User: The target is a bacterial HigA-family addiction module antidote protein: MKKNRENQDSGNDRRPRHPGEVLKSVYLEPLGITQQDLADHLGITRVRINEVVLGKRAITHDTAIRLARFFDTTVEYWLGMQSDISLWEAKKNNEEEYRKIIPFKDIIKNKQ
The starting binder is a nanobody: QVQLVESGGGMVQPGGSLRLSCAASGFTVSKNIMSWVRRAPGKGPEWVSTILSRSGFTSYADSVKGRFTISRDNAKNTLYLQMNSLKPEDTALYYCATLLHTDYDAERHWGQGTQVTVSS

Backbone model:
């Protein structure tokens, strides 16, 4: 079943799964692949993999391409998850700053 | 339409061998991640072995390393698990599983399982 799965009511504060959490719980653990194994096959450092798994490092375009090739996913699979968590974090952390932005339509109405 | 059908289980004495088969339909075994997972009585699922899609990279749980071999026959679209030097603790219901990727999701599919019983 396909899901475009943000909660439709906009008030949903549920944190999306971090792609590092998915990498760990869907791929590494169930498939018996160590972080060192993955790092070796992707041609990047184990430290970089560990930081992604812990949620300390975003999945970059480069990392998403390497993961997509190794696991036969789309690149958009990884980048989509990263985008979801990054957007949620931005909203959570900076809501007041974003609310200060006046929609263009409201600027135009006030000039009248 | 995705189906996975395991077979080849049975009763065997300690030290014996069995070869499990998993016939797949609705997807291509060689293009997808394939795994064997087992469930012993009263226990949760335990990962046994994985073969990656095109690379053919294989991995094994420590408890079965050196005794079990995962393989596939791409012409028959079938996954295998050769189990040697079987021990009573290998007694379990064995499932084959795949991880199928769609647009932005991954879905895990399982067969019905085949029973392996290792006892004197």
């Amino acid at each position: 079943m396909k899901k475009n799965r943000e909660n439709q009511d906009s008030g949903n504060d549920r944190r999306p799964r971090h792609p590092g959490e998915v990498l760990k719980s869907v791929y590494l653990e169930p498939l018996g692949i160590t972080q060192q194994d993955l790092a070796d096959h992707l041609g990047i450092t184990r430290v970089r993999i560990n930081e992604v798994v812990l949620g300390k490092r975003a999945i970059t375009h480069d990392t998403a391409i390497r993961l997509a090739r190794f696991f036969d996913t789309t690149v958009e699979y990884w980048l989509g998850m990263q985008s979801d968590i990054s957007l949620w974090e931005a909203k959570k952390n900076n809501e007041e700053e974003y609310r200060k932005i006046i929609p263009f339509k409201d600027i135009i109405k006030n000039k009248q | 339409q995705v189906q996975l059908v395991e077979s080849g289980g049975g009763m065997v004495q300690p030290g014996g061998s069995l070869r499990l088969s998993c016939a797949a339909s609705g997807f291509t075994v060689s293009k997808n991640i394939m795994s064997w997972v087992r469930r012993a009585p009263g226990k949760g699922p335990e990962w046994v072995s994985t073969i990656l899609s095109r690379s053919g990279f294989t991995s094994y749980a420590d408890s079965v390393k050196g005794r079990f071999t995962i393989s596939r026959d791409n012409a028959k679209n079938t996954l295998y698990l050769q189990m040697n030097s079987l021990k009573p603790e290998d007694t379990a219901l064995y499932y084959c599983a795949t991880l199928l990727h769609t647009d932005y999701d991954a879905e895990r599919h399982w067969g019905q399982g085949t029973q392996v019983t290792v006892s004197s």
Where does it sit?

Reply: It covers the target's helical residues V26, Y27, P30, L31, H41, F70 and Y77, and loop residues G32, D72, T73 and T74. CDR2 lies against L31, H41 and F70, while CDR3 meets V26, Y27 and Y77. Numbering runs sequentially along each chain, not by an antibody scheme. All structures and outcomes here are computed, not measured.

User: True or false: compared with the starting design, L52D changes binding very little.

Reply: False; predicted binding deteriorates sharply. The binder's L52, in CDR2, rests against target F70, and with aspartate there is no reliable placement of the binder. A charge probably suits that aromatic surface poorly.

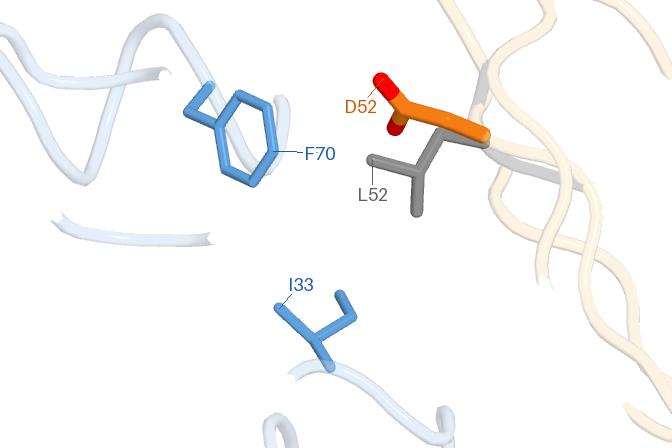
L52D overlaid on the earlier pose, with the old side chain gray, the new one orange, and target I33 and F70 blue. The close-ups each come from a single predicted structure, whose polar contacts are dashed; only those that persist from model to model count as bonds in the text.

User: Is T50I with H101K deleterious to binding?

Reply: Yes, it is predicted to be strongly deleterious. The binder's T50 hydrogen-bonds to the backbone of target L31, and its H101 to target Y27. The variant's position is uncertain. Isoleucine lacks the hydroxyl and lysine replaces a ring with a flexible charge, so either could be responsible.

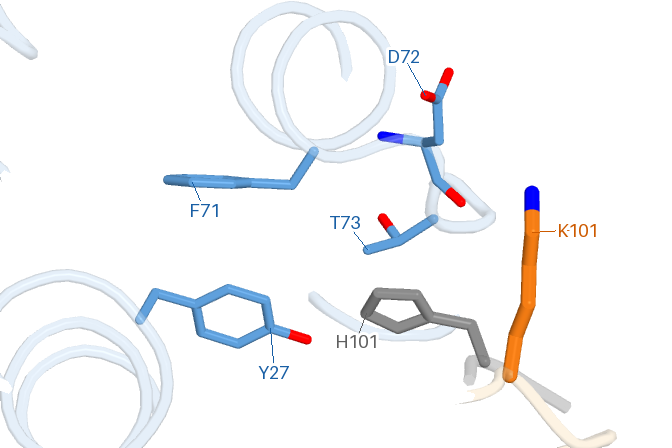
H101K overlaid on the earlier pose, near target Y27, F71, D72 and T73.

User: Does the variant with A106M and E107W enhance binding?

Reply: No, it greatly reduces predicted binding. In CDR3, A106 sits against target Y77 and E107 only grazes target M1. No dependable complex emerges for the variant, perhaps because there is too little room for one or both larger side chains.

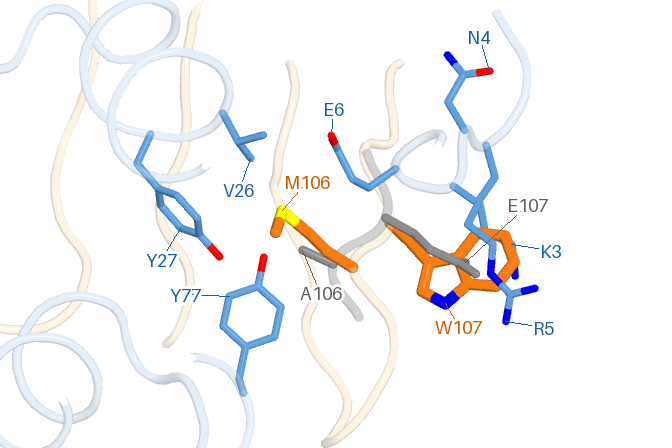
A106M and E107W, with target R5, V26, Y27 and Y77.

User: I'm worried L52I might wreck binding. Should I be?

Reply: No, it is expected to enhance it, and this becomes the best design so far. Isoleucine keeps the contact with target F70 and also reaches F71. Elsewhere, binder F57 meets target I33, binder H101 meets target Y77, and binder S59 hydrogen-bonds to the backbone of target G32. Branching nearer the backbone seems to fit this hydrophobic patch better.

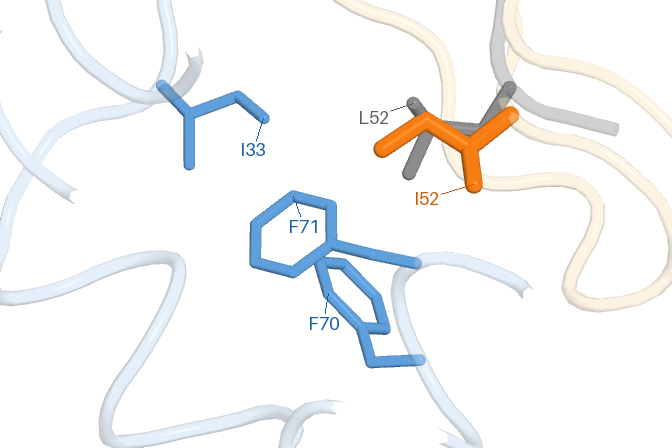
L52I beside target I33, F70 and F71.

User: True or false: adding R54K and F57Y to the L52I design changes binding very little.

Reply: True, as modelled, so neither is kept. In CDR2, R54 forms a salt bridge with target D72, whereas lysine finds no lasting partner. Binder F57 touches target I33, D37, H41 and F70; tyrosine keeps I33 and H41, loses F70 and hydrogen-bonds to D37. The gain may offset the losses.

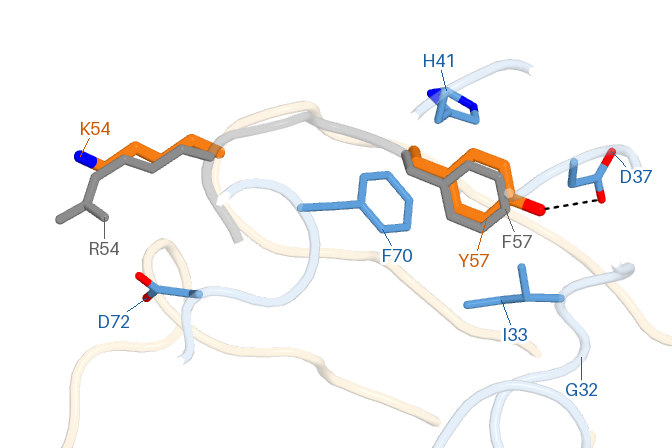
R54K and F57Y, with target I33, D37, H41, F70 and D72.

User: Is F57L with L99W deleterious?

Reply: Yes, predicted binding is far worse. Leucine removes the binder's ring beside target H41 and F70, while tryptophan adds bulk where CDR3's L99 meets target V26 and Y27. The variant cannot be placed reliably, and either lost contact or crowding could explain it.

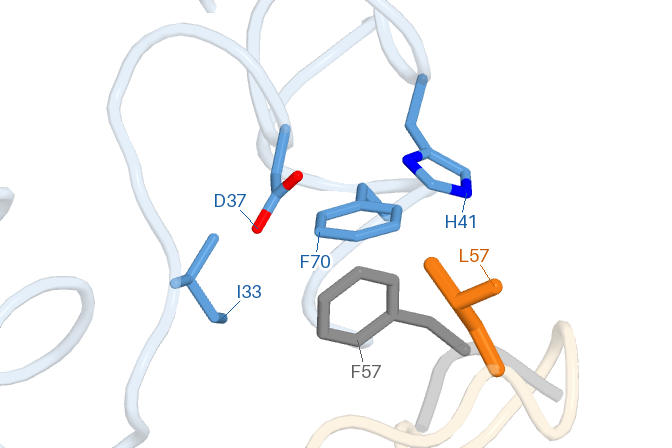
F57L overlaid on the earlier pose, near target I33, D37, H41 and F70.

User: Does the variant with T102G and D105W enhance binding?

Reply: Yes, predicted binding improves, and both CDR3 substitutions join the best design so far. T102 has no stable contact, and glycine just brushes target T74. D105 skims target Y77, whereas tryptophan lies against target R5. An aromatic face can suit arginine, and glycine may let the loop relax, but this variant cannot separate the two.

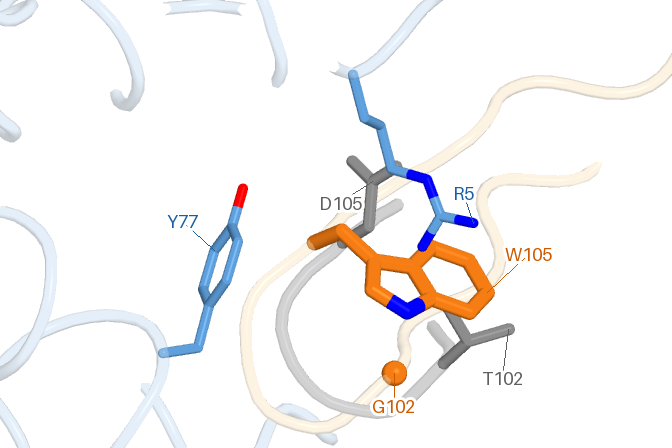
T102G and D105W, with target R5 and Y77.

User: Should I worry that W105Y might wreck binding?

Reply: No, it seems to leave predicted binding alone, and it is not adopted. Tyrosine contacts target R5 as tryptophan does, and binder E107 now meets R5 too. Either ring appears acceptable here.

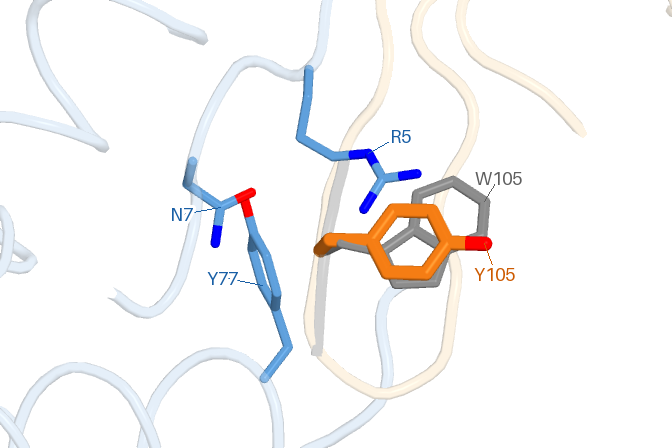
W105Y near target R5, N7 and Y77.

User: True or false: compared with the best design so far, G56R with W105D changes binding very little.

Reply: False; computed binding improves, and both carry forward. Binder position 105 returns to aspartate, giving up target R5 for a faint touch on Y77, so the ring is dispensable. Position 56 in CDR2 has no lasting contact before or after, although neighbouring S55 gains a hydrogen bond to the backbone of target F70. CDR2 may settle differently, but the substituted residues' own contacts do not explain the gain.

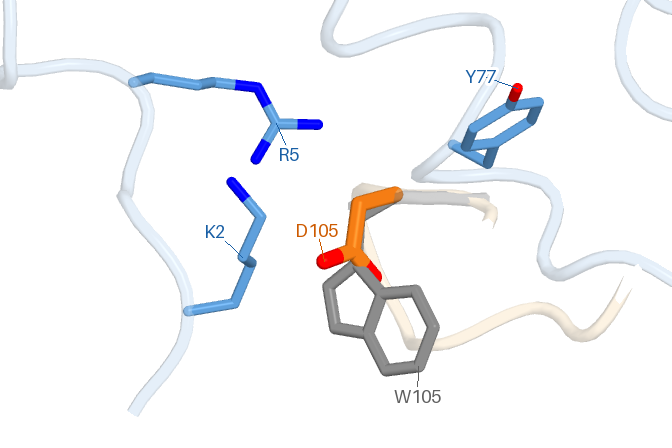
W105D near target K2, R5 and Y77.

User: Is F57V with G102L deleterious?

Reply: Yes, severely so in the prediction. Valine at binder position 57 keeps target H41 but loses I33 and F70, and binder S59 loses its bond to target G32. Position 102 trades a marginal contact with target T74 for one with Y77. Valine may be too small to span its patch, though losing glycine's flexibility could also matter.

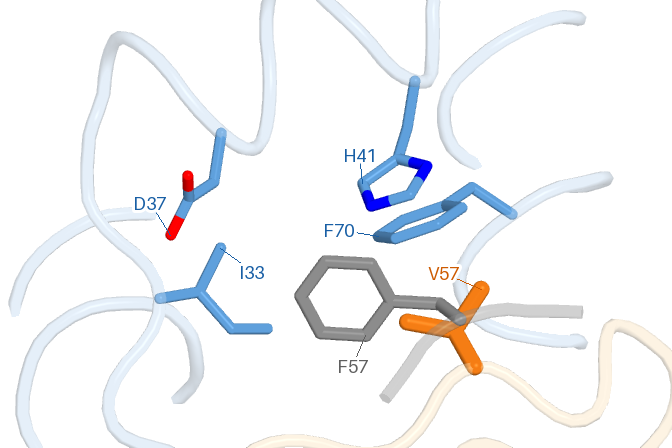
F57V beside target I33, D37, H41 and F70.

User: Does the variant with S30G and K31S enhance binding?

Reply: No, predicted binding is essentially unaltered, and neither is kept. Before and after, CDR1 position 30 has no steady partner and position 31 only grazes target D72. Binder S59 gains a hydrogen bond to the backbone of target L31, without evident benefit.

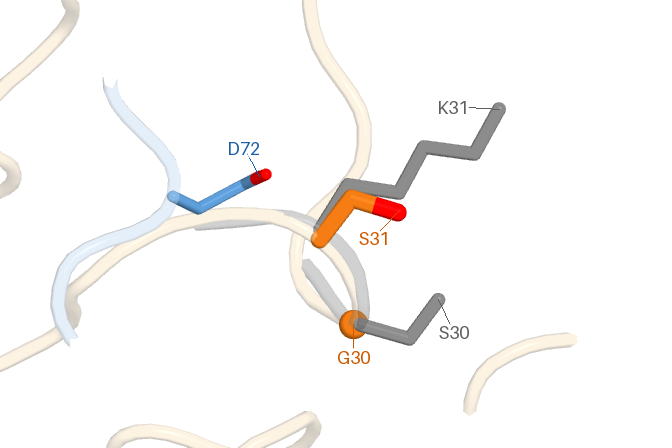
S30G and K31S, with target D72.

User: I'm worried I52V with Y104A might wreck binding. Should I be?

Reply: Yes, binding is predicted to worsen, though not drastically. Binder I52 contacts target F70 and F71, while valine scarcely reaches F70. In CDR3, Y104 lightly touches target R5, E76 and Y77; alanine instead makes a backbone hydrogen bond to N7. Binder W110 gains target N4, but binder S55 and D103 lose their bonds to target F70 and T74. Looser packing at 52 is a plausible cause, though not an isolated one.

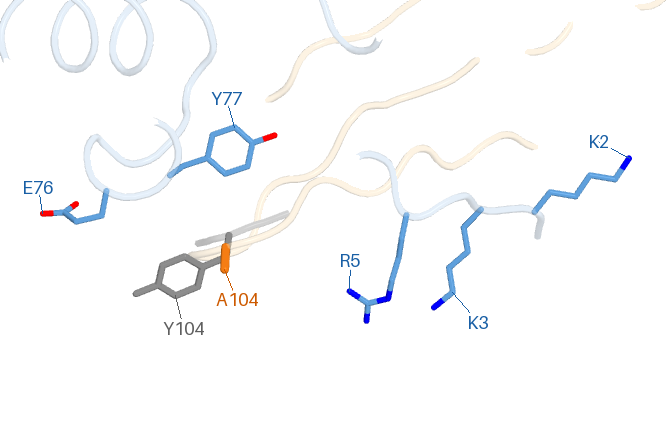
Y104A near target R5, E76 and Y77.

User: True or false: H101Q changes binding very little.

Reply: True, by prediction, and histidine stays. Glutamine preserves the hydrogen bond to target Y27 and the contacts with T73 and Y77, which may be what matters most here. That holds even though binder I33, D103 and A106 lose their respective contacts with target F71, T74 and Y77.

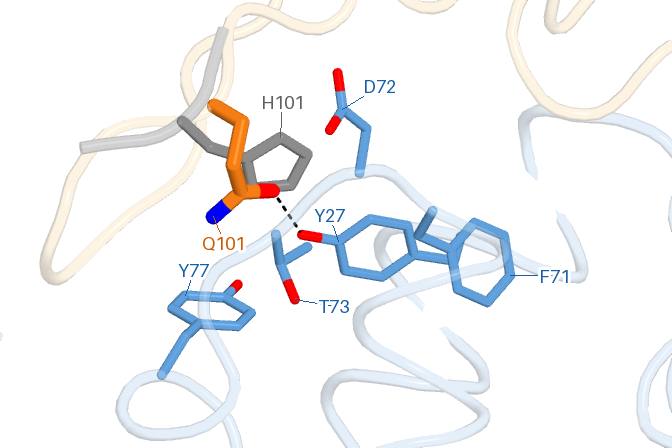
H101Q beside target Y27, T73 and Y77.

User: Is I33F with F57L deleterious?

Reply: Yes, modelled binding falls steeply. The binder's I33, in CDR1, nestles among target Y27, L31 and F71, where phenylalanine may not fit. Leucine again removes the ring facing target I33, H41 and F70. The variant has no trustworthy pose, and neither substitution can be blamed alone.

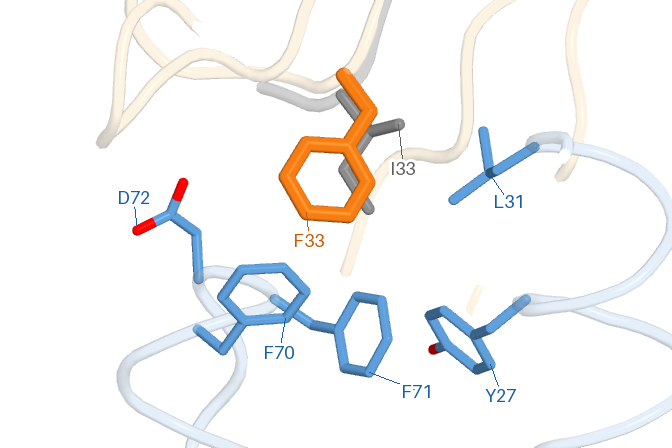
I33F among target Y27, L31, F70 and F71.

User: Does the variant with I33V and I52S enhance binding?

Reply: No, it is predicted to reduce binding greatly. Both binder isoleucines touch target F71, with I33 also on Y27 and L31, and I52 on F70. Shrinking both and making one polar probably leaves this hydrophobic surface poorly covered, though the new contacts are too uncertain to describe.

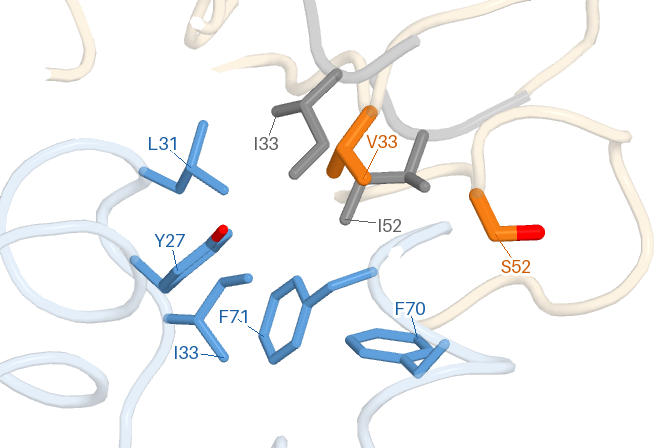
I33V and I52S, with target Y27, L31, F70 and F71.

User: Should I be worried about T50V?

Reply: Yes, binding is predicted to worsen. Valine has much the same shape as this CDR2 threonine and still touches target L31, but cannot hydrogen-bond to its backbone. Binder S59 also loses its bond to target G32. The hydroxyl appears to matter.

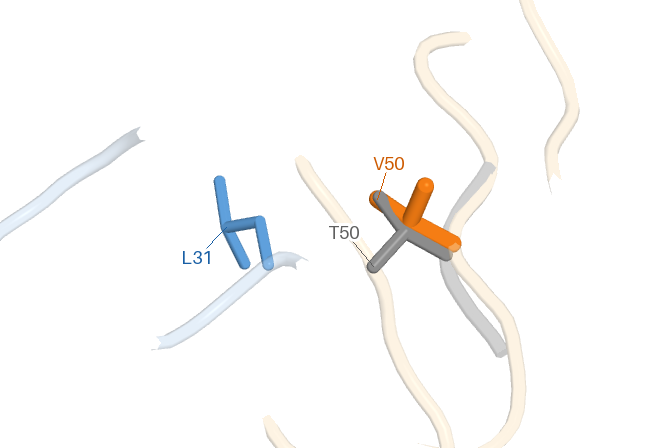
T50V beside target L31.

User: True or false: K31N changes binding very little.

Reply: True; computed binding is about the same, and lysine stays. Either residue merely brushes target D72, suggesting that this CDR1 position is peripheral.

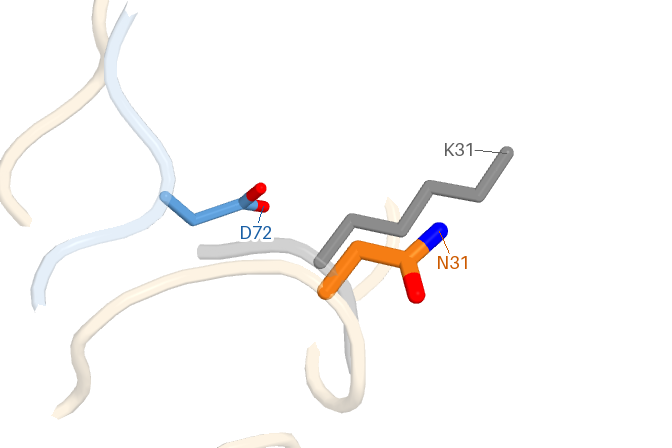
K31N near target D72.

User: Is T50S deleterious to binding?

Reply: Yes, the predicted loss is large. Serine still touches target L31 but, despite its hydroxyl, loses the backbone hydrogen bond. The binder's R54 salt bridge to target D72 goes too, as do the bonds from S55 and S59 to target F70 and G32. New bonds from binder W47 and S59 to the backbones of target P30 and L31 do not compensate. Threonine's methyl group may hold its hydroxyl in position.

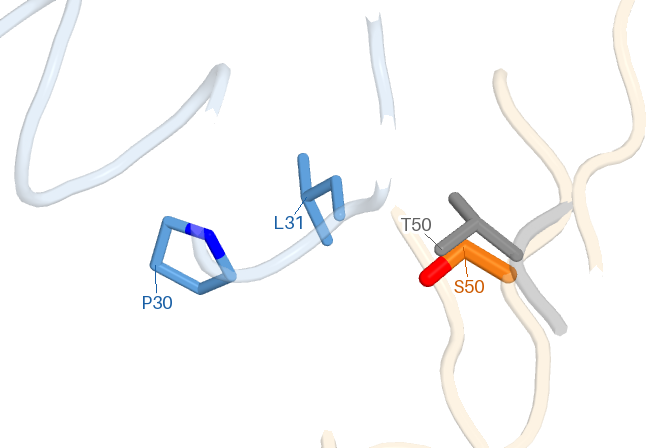
T50S beside target P30 and L31.

User: Which design is best overall?

Reply: The one carrying L52I, G56R and T102G: QVQLVESGGGMVQPGGSLRLSCAASGFTVSKNIMSWVRRAPGKGPEWVSTIISRSRFTSYADSVKGRFTISRDNAKNTLYLQMNSLKPEDTALYYCATLLHGDYDAERHWGQGTQVTVSS
Its predicted binding is far better than the starting design's, with moderate confidence in the modelled interface.

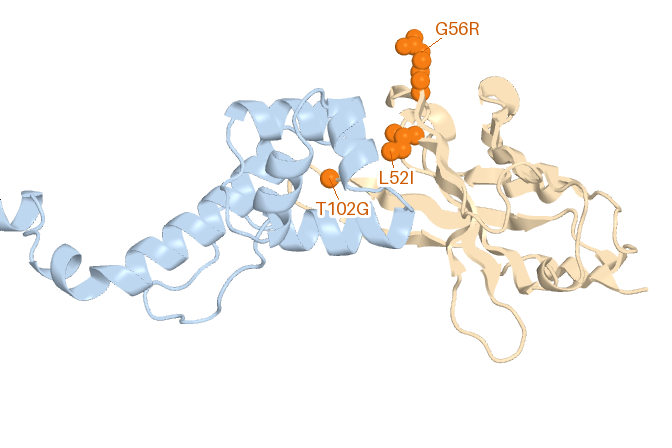
The whole final complex, with the target pale blue, the binder pale orange, and L52I, G56R and T102G marked as orange spheres.

User: What does this target want from a binder?

Reply: The predictions favor closely fitted hydrophobic side chains over target Y27, L31, F70 and F71, edged by hydrogen bonds. The clearest binder preferences are isoleucine at 52 and threonine at 50. Paired substitutions also suggest keeping isoleucine at 33, an aromatic ring at 57, leucine at 99 and a small residue at 106. Position 101 accepts histidine or glutamine, both bonding to target Y27.

Binder W47, S55, S59 and D103 supply further hydrogen bonds, and R54 pairs with target D72. R56 and G102 accompany predicted gains, though neither is tested alone, while positions 30, 31 and 105 appear tolerant. The predictions argue against a charged or smaller residue at 52 and against replacing T50, even conservatively. Less certainly, they disfavor losing the ring at 57 or adding bulk at 33, 99, 102, 106 and 107.